Target: type II secretion system protein from a Deltaproteobacteria bacterium.

Target sequence: MAILGLSAASVALTRNSKGADSTSAATALAQQKLEQLRSMPLNATQLDPGIYYDAGNKLKADGTSGGIFDRSWLVSLKDTPRPGLKTVTVTVAWTDSRSHSTQVASFVRCNAVPCQ

Starting minibinder sequence: GEPVSEEELRDILTDILKKGKTAIIRHDNKIKAIVARKGERYEIELRDKNGKVVPISSTKGSPFMIAILIVEQLKQYPDFPDWKESDVIALNN

Structure prediction before any mutation:
């Protein structure tokens, strides 16, 4: 049904790729980073609004360096989508004959409502 | 002019950034984002829904990755479906 094992955002950004292994690896890499970010203290500097590039890029499927995947994330502006929240969007991109990407997103709480 | 799709906007931004140009995105005379290439890094300024500058330091990334991240932020604007290709301005550095 519409609640499939993949997020709609992750599938929507796969540009005609049929590399199911690469797409699955990229999605797992995105989820891995998202879980890391969600485990951080709410005041961690990695959760300040902005765009971040993974220091280990390019990544292998298991998240170690020396692969083909670029991983970056965006922390949205404070109080977006609503007071007390930020959205974290992790993007993983790779290139074979064409450029591909997948994204995973989740909400992170601020220390206060509205965010400080 | 026809509204630009997410994918078209990503492609336009990617092309501008590949060419080493600065991209300015604005709609209705309000700047939404400015992306400038400085060597291997990009300096990115985003605006919130009230027009305030979000402090953004320089970051690495491919043109494609930067374009994706910018569009994800811009999609949060309620009027994003009305934006057109002409809202993206390419400037030489």
């Amino acid at each position: 049904m519409a609640i499939l094992g993949l997020s709609a955002a992750s599938v929507a950004l796969t540009r005609n790729s049929k590399g199911a292994d690469s797409t699955s690896a990229a999605t797992a890499l995105a989820q891995q980073k998202l879980e890391q970010l969600r485990s951080m203290p709410l005041n961690a500097t990695q959760l300040d609004p902005g765009i971040y590039y993974d220091a280990g890029n390019k990544l292998k499927a298991d998240g170690t360096s020396g692969g083909i995947f670029d991983r970056s994330w965006l922390v949205s502006l404070k109080d977006t989508p609503r007071p007390g929240l930020k959205t974290v969007t992790v993007t993983v991109a790779w290139t074979d004959s064409r450029s591909h990407s997948t994204q995973v997103a989740s909400f992170v709480r601020c220390n206060a409502v509205p965010c400080q | 002019g026809e509204p630009v799709s997410e994918e078209e906007l990503r492609d336009i931004l990617t092309d501008i950034l590949k060419k080493g140009k600065t991209a300015i995105i604005r709609h209705d005379n309000k700047i939404k984002a400015i992306v400038a290439r400085k060597g291997e890094r990009y300096e990115i300024e985003l605006r919130d829904k009230n027009g305030k500058v979000v402090p953004i330091s320089s970051t690495k990334g491919s043109p494609f990755m930067i374009a994706i991240l910018i569009v994800e932020q811009l999609k949060q604007y309620p009027d994003f479906p009305d934006w057109k290709e002409s809202d993206v301005i390419a400037l030489n550095n």

Every structure described here, and every gain, loss or lack of change, was computed rather than measured.

## Candidate 1

The loop mutations I56Q and T59V lowered predicted affinity relative to the starting design. Neither design could be placed reliably on the target, so no contacts explained the loss.

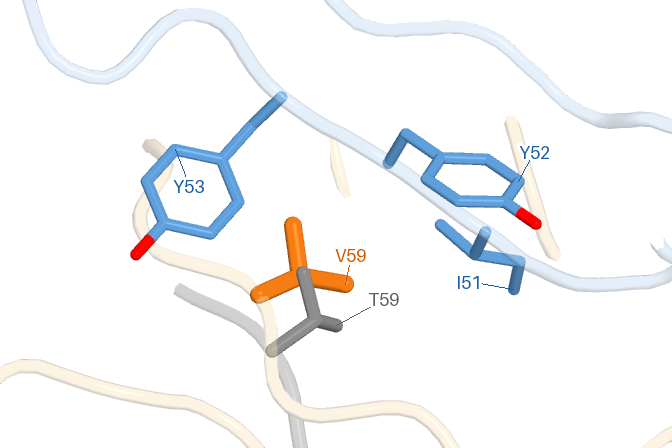
T59V near target Ile51, Tyr52 and Tyr53, with the old side chain in gray, the new one in orange and target residues in blue. The close-ups each come from a single predicted structure, whose polar contacts are dashed; the discussion ignores those that don't recur across predictions.

## Candidate 2

K60P, in the same loop, left predicted binding essentially unchanged. The binder's position remained uncertain, and the starting design stayed the current lead.

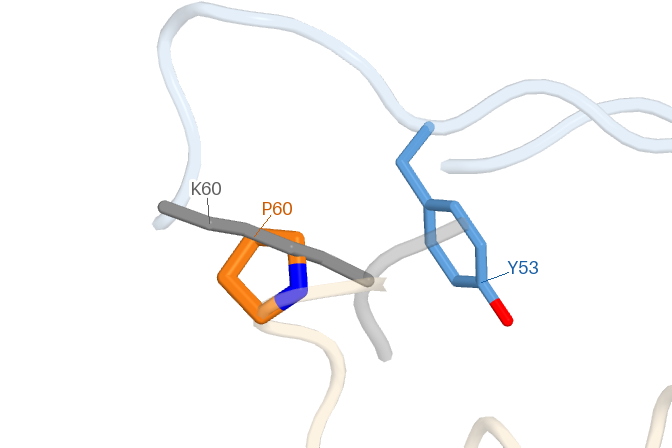
K60P beside target Tyr53.

## Candidate 3

With F64E and E72Q in its second helix, the binder was less likely to bind, by the model. There was still no dependable interface to interpret.

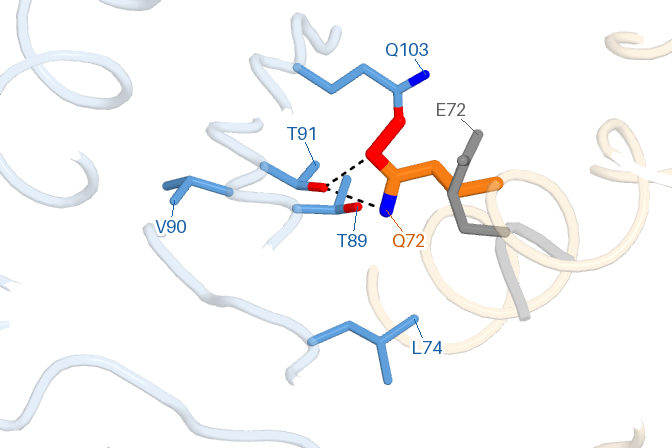
E72Q with target Leu74, Thr91 and Gln103.

## Candidate 4

L69F and E72D gave a predicted loss. One helix side chain grew and another shortened, but no clear binding arrangement emerged.

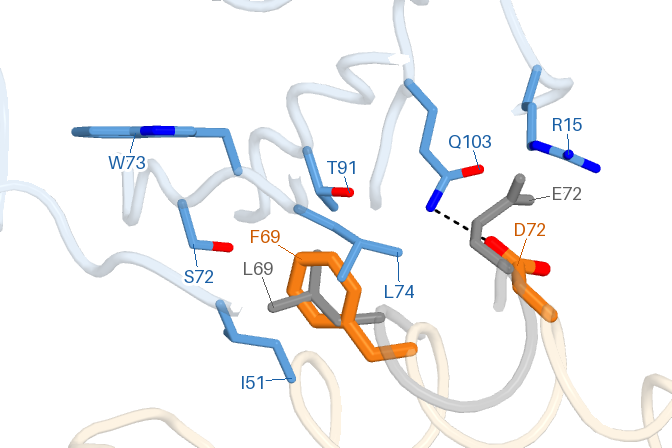
L69F and E72D with target Ile51, Ser72, Leu74 and Gln103.

## Candidate 5

Predicted binding was weaker with F64M and L69I. Both helix positions stayed hydrophobic, and without a trustworthy complex the cause was unclear.

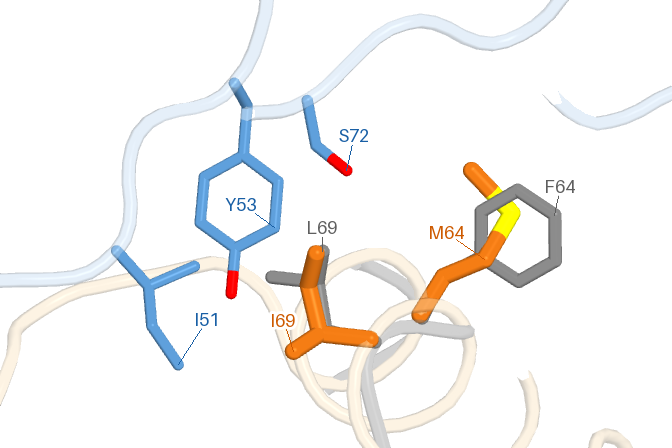
L69I and F64M with target Ile51, Tyr53 and Ser72, the old binder superimposed on the new pose.

## Candidate 6

S58P and Q73V raised predicted affinity, making this the current lead. For the first time, the binder had a well-defined position. Its Val73, in the second helix, rested against target Leu74, while its loop residue Pro58 made no consistent contact. Valine plausibly suited the nonpolar leucine better than glutamine had, and proline may have stiffened the loop, but their effects were not separated.

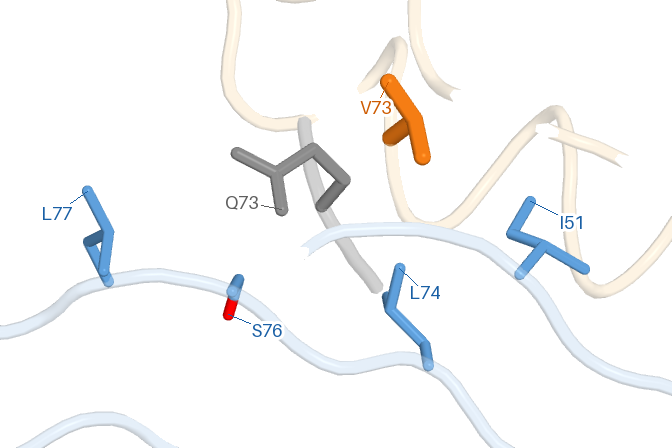
Q73V with target Ile51, Leu74, Ser76 and Leu77.

## Candidate 7

I56L and L69Y caused a large predicted loss. In the current lead, binder Ile56 touched target Ile51, and binder Leu69 lay against target Ile51, Tyr53 and Ser72. The candidate could no longer be placed reliably. Tyrosine may have been too bulky for that patch, although the reshaped loop residue could also have contributed.

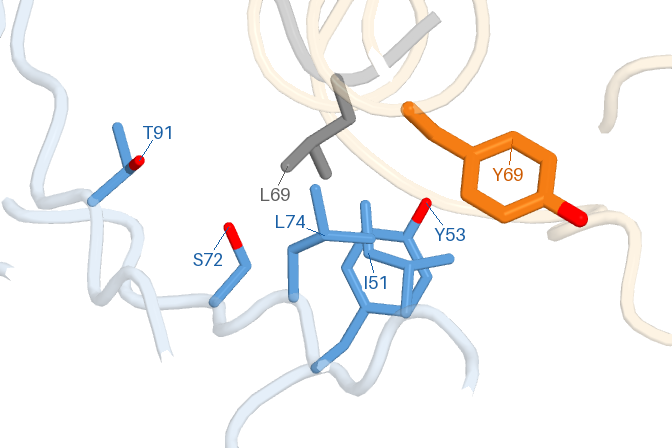
L69Y with target Ile51, Tyr53 and Ser72.

## Candidate 8

Predicted affinity was far lower with I68R and E72H. Binder Ile68 had met target Thr91, and binder Glu72 had met target Gln103. That defined arrangement disappeared, perhaps because a long, charged arginine was hard to accommodate where the helix lay on the target's strands, though histidine may have shared the blame.

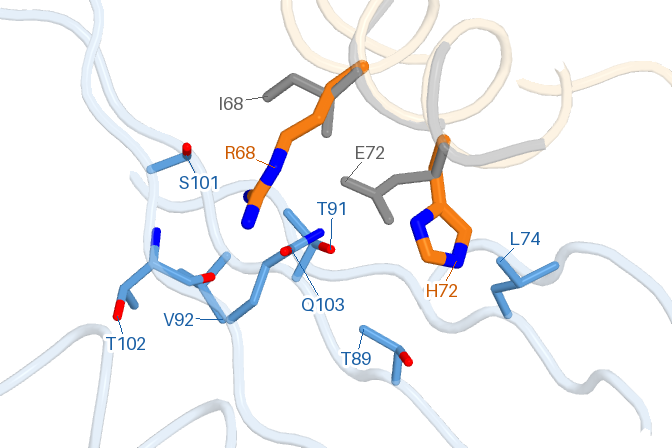
I68R and E72H superimposed on the earlier pose, with target Thr91 and Gln103.

## Candidate 9

E72N alone made predicted binding much weaker. Binder Glu72 had leaned on target Gln103, whereas the asparagine variant had no dependable placement. Asparagine is both shorter and uncharged, so either lost reach or lost charge could have mattered.

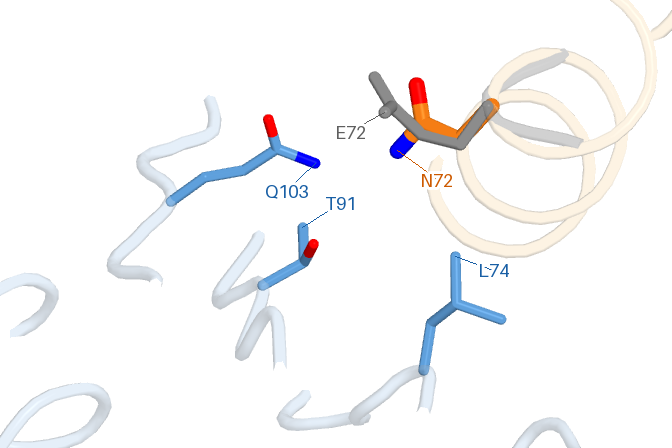
E72N superimposed on the earlier pose, with target Leu74, Thr91 and Gln103.

## Candidate 10

F64L produced a predicted loss. Phe64, in the binder's second helix, had covered target Ala93, Ser99 and His100, and with leucine the complex became uncertain. The broad aromatic ring probably filled this surface in a way that a smaller hydrophobic group could not.

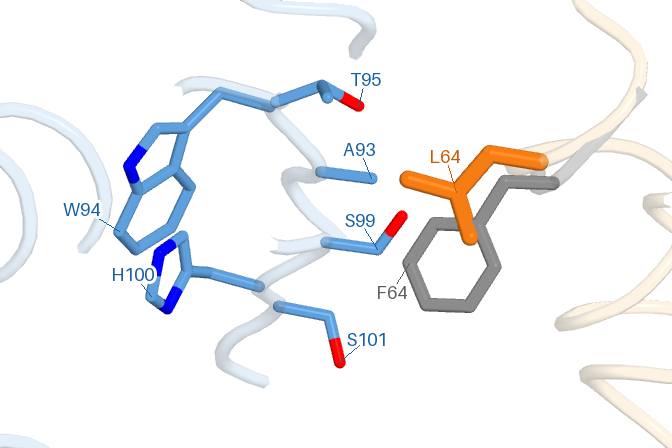
F64L with target Ala93, Ser99 and His100.

## Candidate 11

P55K and E72Q lowered predicted affinity. Binder Pro55 had touched target Gly50 and shared a backbone hydrogen bond with target Ile51, but Lys55 held no lasting contact. Binder Gln72 met target Leu74 and hydrogen-bonded to target Gln103, which glutamate had only rested against. The binder shifted, its Val54 leaving target Gly50 and Ile51 and its Thr59 leaving target Tyr53. These loop losses may have outweighed the new bond.

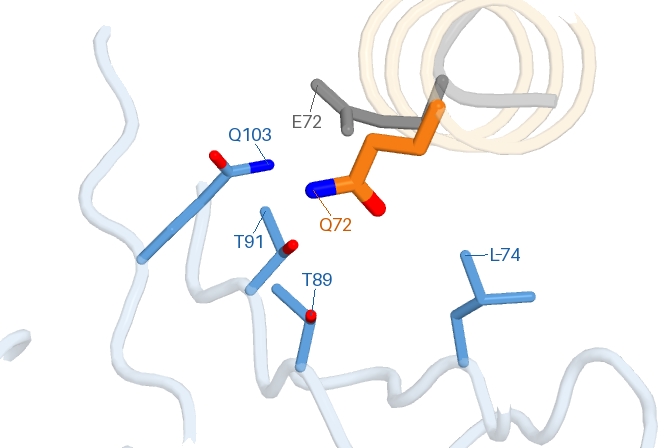
E72Q with target Leu74 and Gln103.

## Candidate 12

Pairing L46I with E72Q brought a predicted gain, and both were carried forward. Binder Gln72 hydrogen-bonded to target Thr91 instead of resting on target Gln103. In the binder's third strand, Leu46 had grazed target Ile51, while Ile46 had no regular partner.

The binder also moved. Its Val54 went from target Gly50 and Ile51 to Leu77, its Thr59 and Lys60 reached target Ile51 and Tyr53 respectively, and its Pro55 lost the backbone bond. Neither mutation could be credited alone, but position 72 evidently did not need a charge, suggesting that asparagine had been too short.

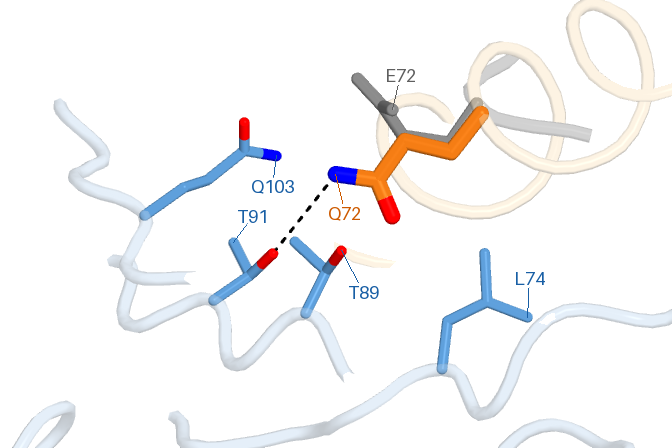
E72Q with target Leu74, Thr89, Thr91 and Gln103.

## Candidate 13

T59V and Q76E made predicted binding much stronger, and this became the current lead. Binder Val59 sat against target Tyr53, whereas threonine had met Ile51. In the binder's helix, Glu76 kept glutamine's contacts with target Ser76, Leu77 and Lys78 and added a hydrogen bond to the Lys78 backbone. A carboxylate can accept bonds from successive backbone NH groups, which may have suited this target loop, as valine may have suited the tyrosine ring.

Binder Ile44 and Ile46 also reached target Ile51 and Leu77 respectively, while binder Met65 lost target Arg71, Thr91 and Val92. Each mutation's share of the gain remained unknown.

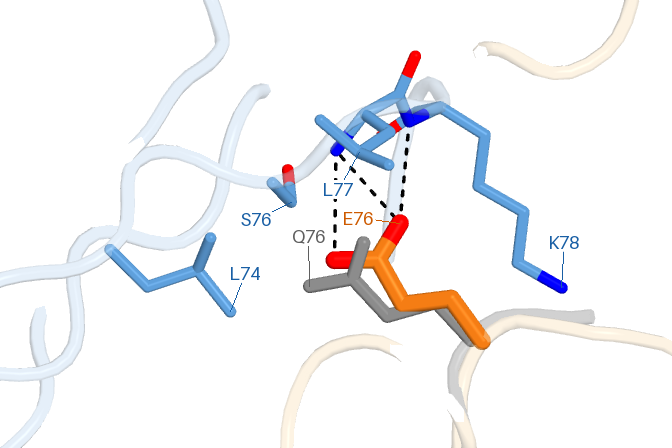
Q76E with target Ser76, Leu77 and Lys78.

## Candidate 14

By the model, P58S and V59N made the design less likely to bind. Binder Ser58 settled against target Tyr53, which proline had only brushed, but binder Asn59 hardly reached that ring. Binder Pro55 and Ser57 gained hydrogen bonds to the target Ile51 backbone, while binder Arg41 lost its bond to Tyr53 and binder Ile44 and Ile46 lost their contacts. The added bonds apparently did not make up for the lost nonpolar packing.

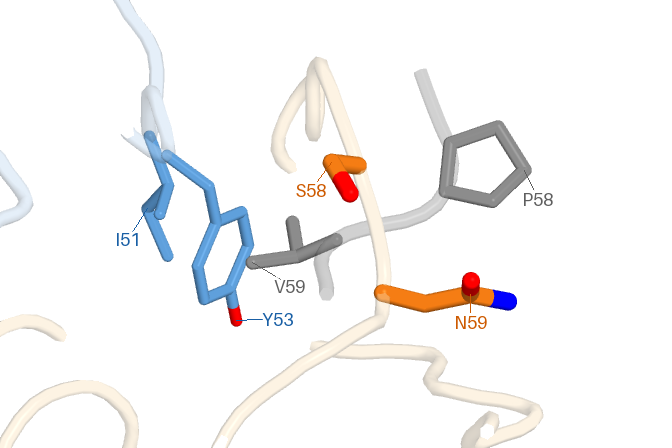
V59N and P58S with target Ile51 and Tyr53.

## Candidate 15

I56Q raised predicted affinity and joined the current lead. Like isoleucine, binder Gln56 lay against target Ile51, but its amide also hydrogen-bonded to that residue's backbone, a likely source of the gain. Binder Val59 picked up target Ile51, and binder Met65 regained target Thr91 and Val92. I56Q and T59V had together given a predicted loss in the starting design, so their value seemed to depend on the intervening mutations.

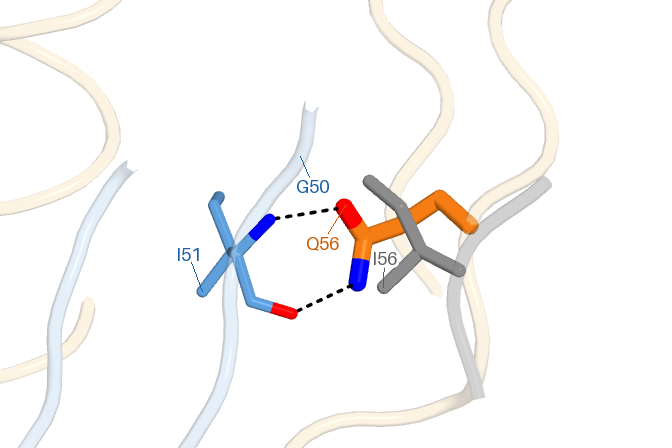
I56Q with target Gly50 and Ile51.

## Candidate 16

A large predicted loss followed K49E and P58Y. Binder Glu49 formed a salt bridge with target Lys78, which the original lysine had simply touched, and binder Tyr58, like proline, only skimmed target Tyr53. However, binder Gln56 lost both interactions with target Ile51, and binder Ile46 left target Leu77. The charge pair seemingly could not compensate.

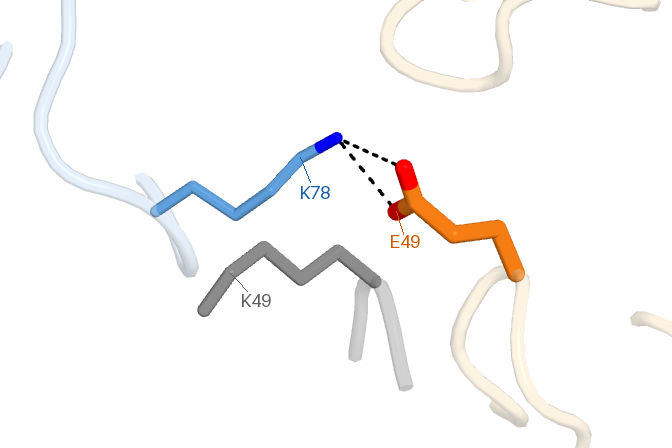
K49E with target Lys78, the old binder superimposed on the new pose.

## Candidate 17

With the loop mutations K60Y and S62H, predicted affinity was much lower. Binder Tyr60 kept the contact with target Tyr53. Binder His62 grazed target Asp70, as serine had, plus Thr95 and Ser99. The cost may have arisen elsewhere: although binder Gln72 gained a hydrogen bond to target Gln103, binder Arg41 lost its bond to Tyr53, and binder Met65 left target Thr91 and Val92.

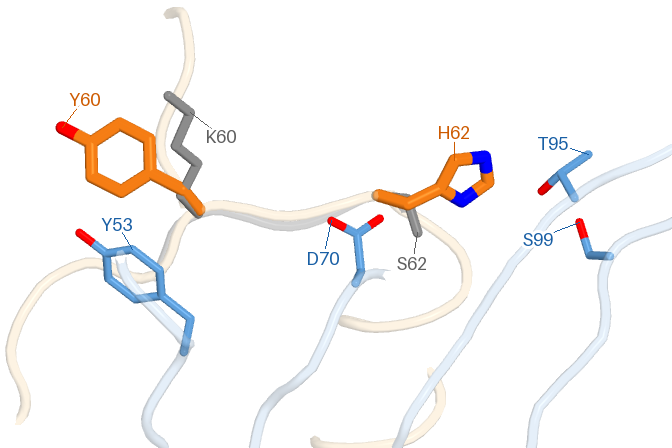
K60Y and S62H with target Tyr53, Asp70, Thr95 and Ser99.

## Candidate 18

I44V and F64A weakened predicted binding. Binder Val44 scarcely reached target Ile51, and binder Ala64 gave up the ring's contacts with target Ala93, Ser99, His100 and Ser101. Binder Met65 also lost target Val92. Both mutations removed packing, and the result agreed with F64L in suggesting a need for a large side chain at 64.

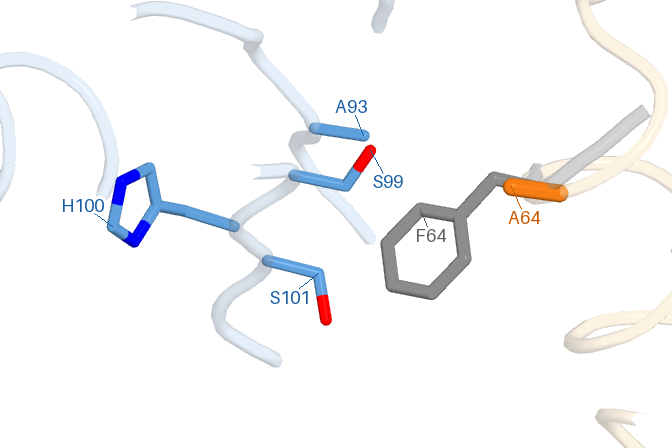
F64A with target Ala93, Ser99, His100 and Ser101.

## Candidate 19

I46L and Q56P left the design far less likely to bind, by the model. Binder residue 46 switched from target Leu77 to Ile51, and binder Glu76 stopped packing against target Lys78. Binder Pro56, with no side-chain amide, kept neither the hydrogen bond nor the contact with target Ile51, which plausibly contributed to the loss.

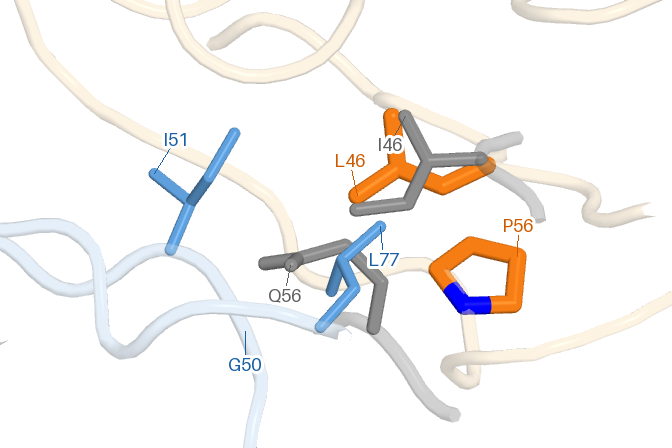
I46L and Q56P with target Gly50, Ile51 and Leu77.

## Final design

Candidate 15 was the best overall, with far higher predicted affinity than the start and a confidently modelled interface. It carried L46I, I56Q, S58P, T59V, E72Q, Q73V and Q76E.

Final sequence: GEPVSEEELRDILTDILKKGKTAIIRHDNKIKAIVARKGERYEIEIRDKNGKVVPQSPVKGSPFMIAILIVQVLKEYPDFPDWKESDVIALNN

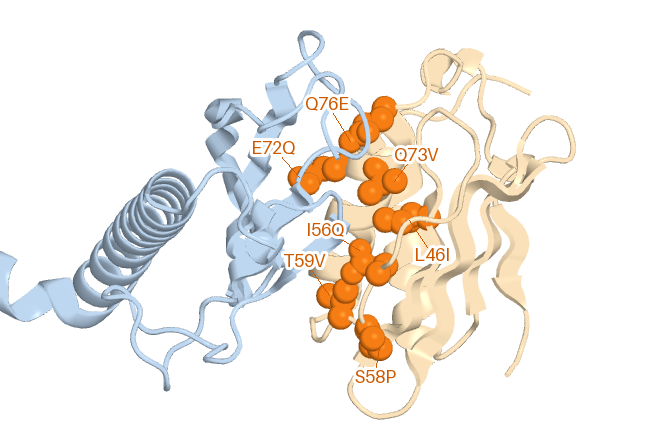
The final complex, with the target in pale blue, the binder in pale orange and side chains that differ from the start as orange spheres.

## What the predictions favored

The predictions favored a binder helix presenting hydrophobic side chains to the target's strands: aromatic Phe64 over target Ala93 and Ser99 to Ser101, Met65 and Ile68 around target Thr91, and aliphatic Leu69 and Val73 on the patch formed by target Ile51, Ser72 and Leu74. Outside the helix, binder Ile44, Ile46 and Val59 extended this packing across target Ile51, Leu77 and Tyr53.

They also favored polar side chains long enough to reach hydrogen-bond partners: binder Gln56 to the target Ile51 backbone, Gln72 to target Thr91, Glu76 to the backbone of target Leu77 and Lys78, and Arg41 to target Tyr53.

The clearest binder changes to avoid were a smaller side chain at 64 and asparagine at 72. Paired mutations argued, less directly, against arginine at 68, aromatic rings at 58, 60 or 69, proline at 56 and asparagine at 59. A new salt bridge or hydrogen bond brought no predicted gain when binder Gln56 lost its hold on target Ile51, or binder Arg41 its hold on target Tyr53.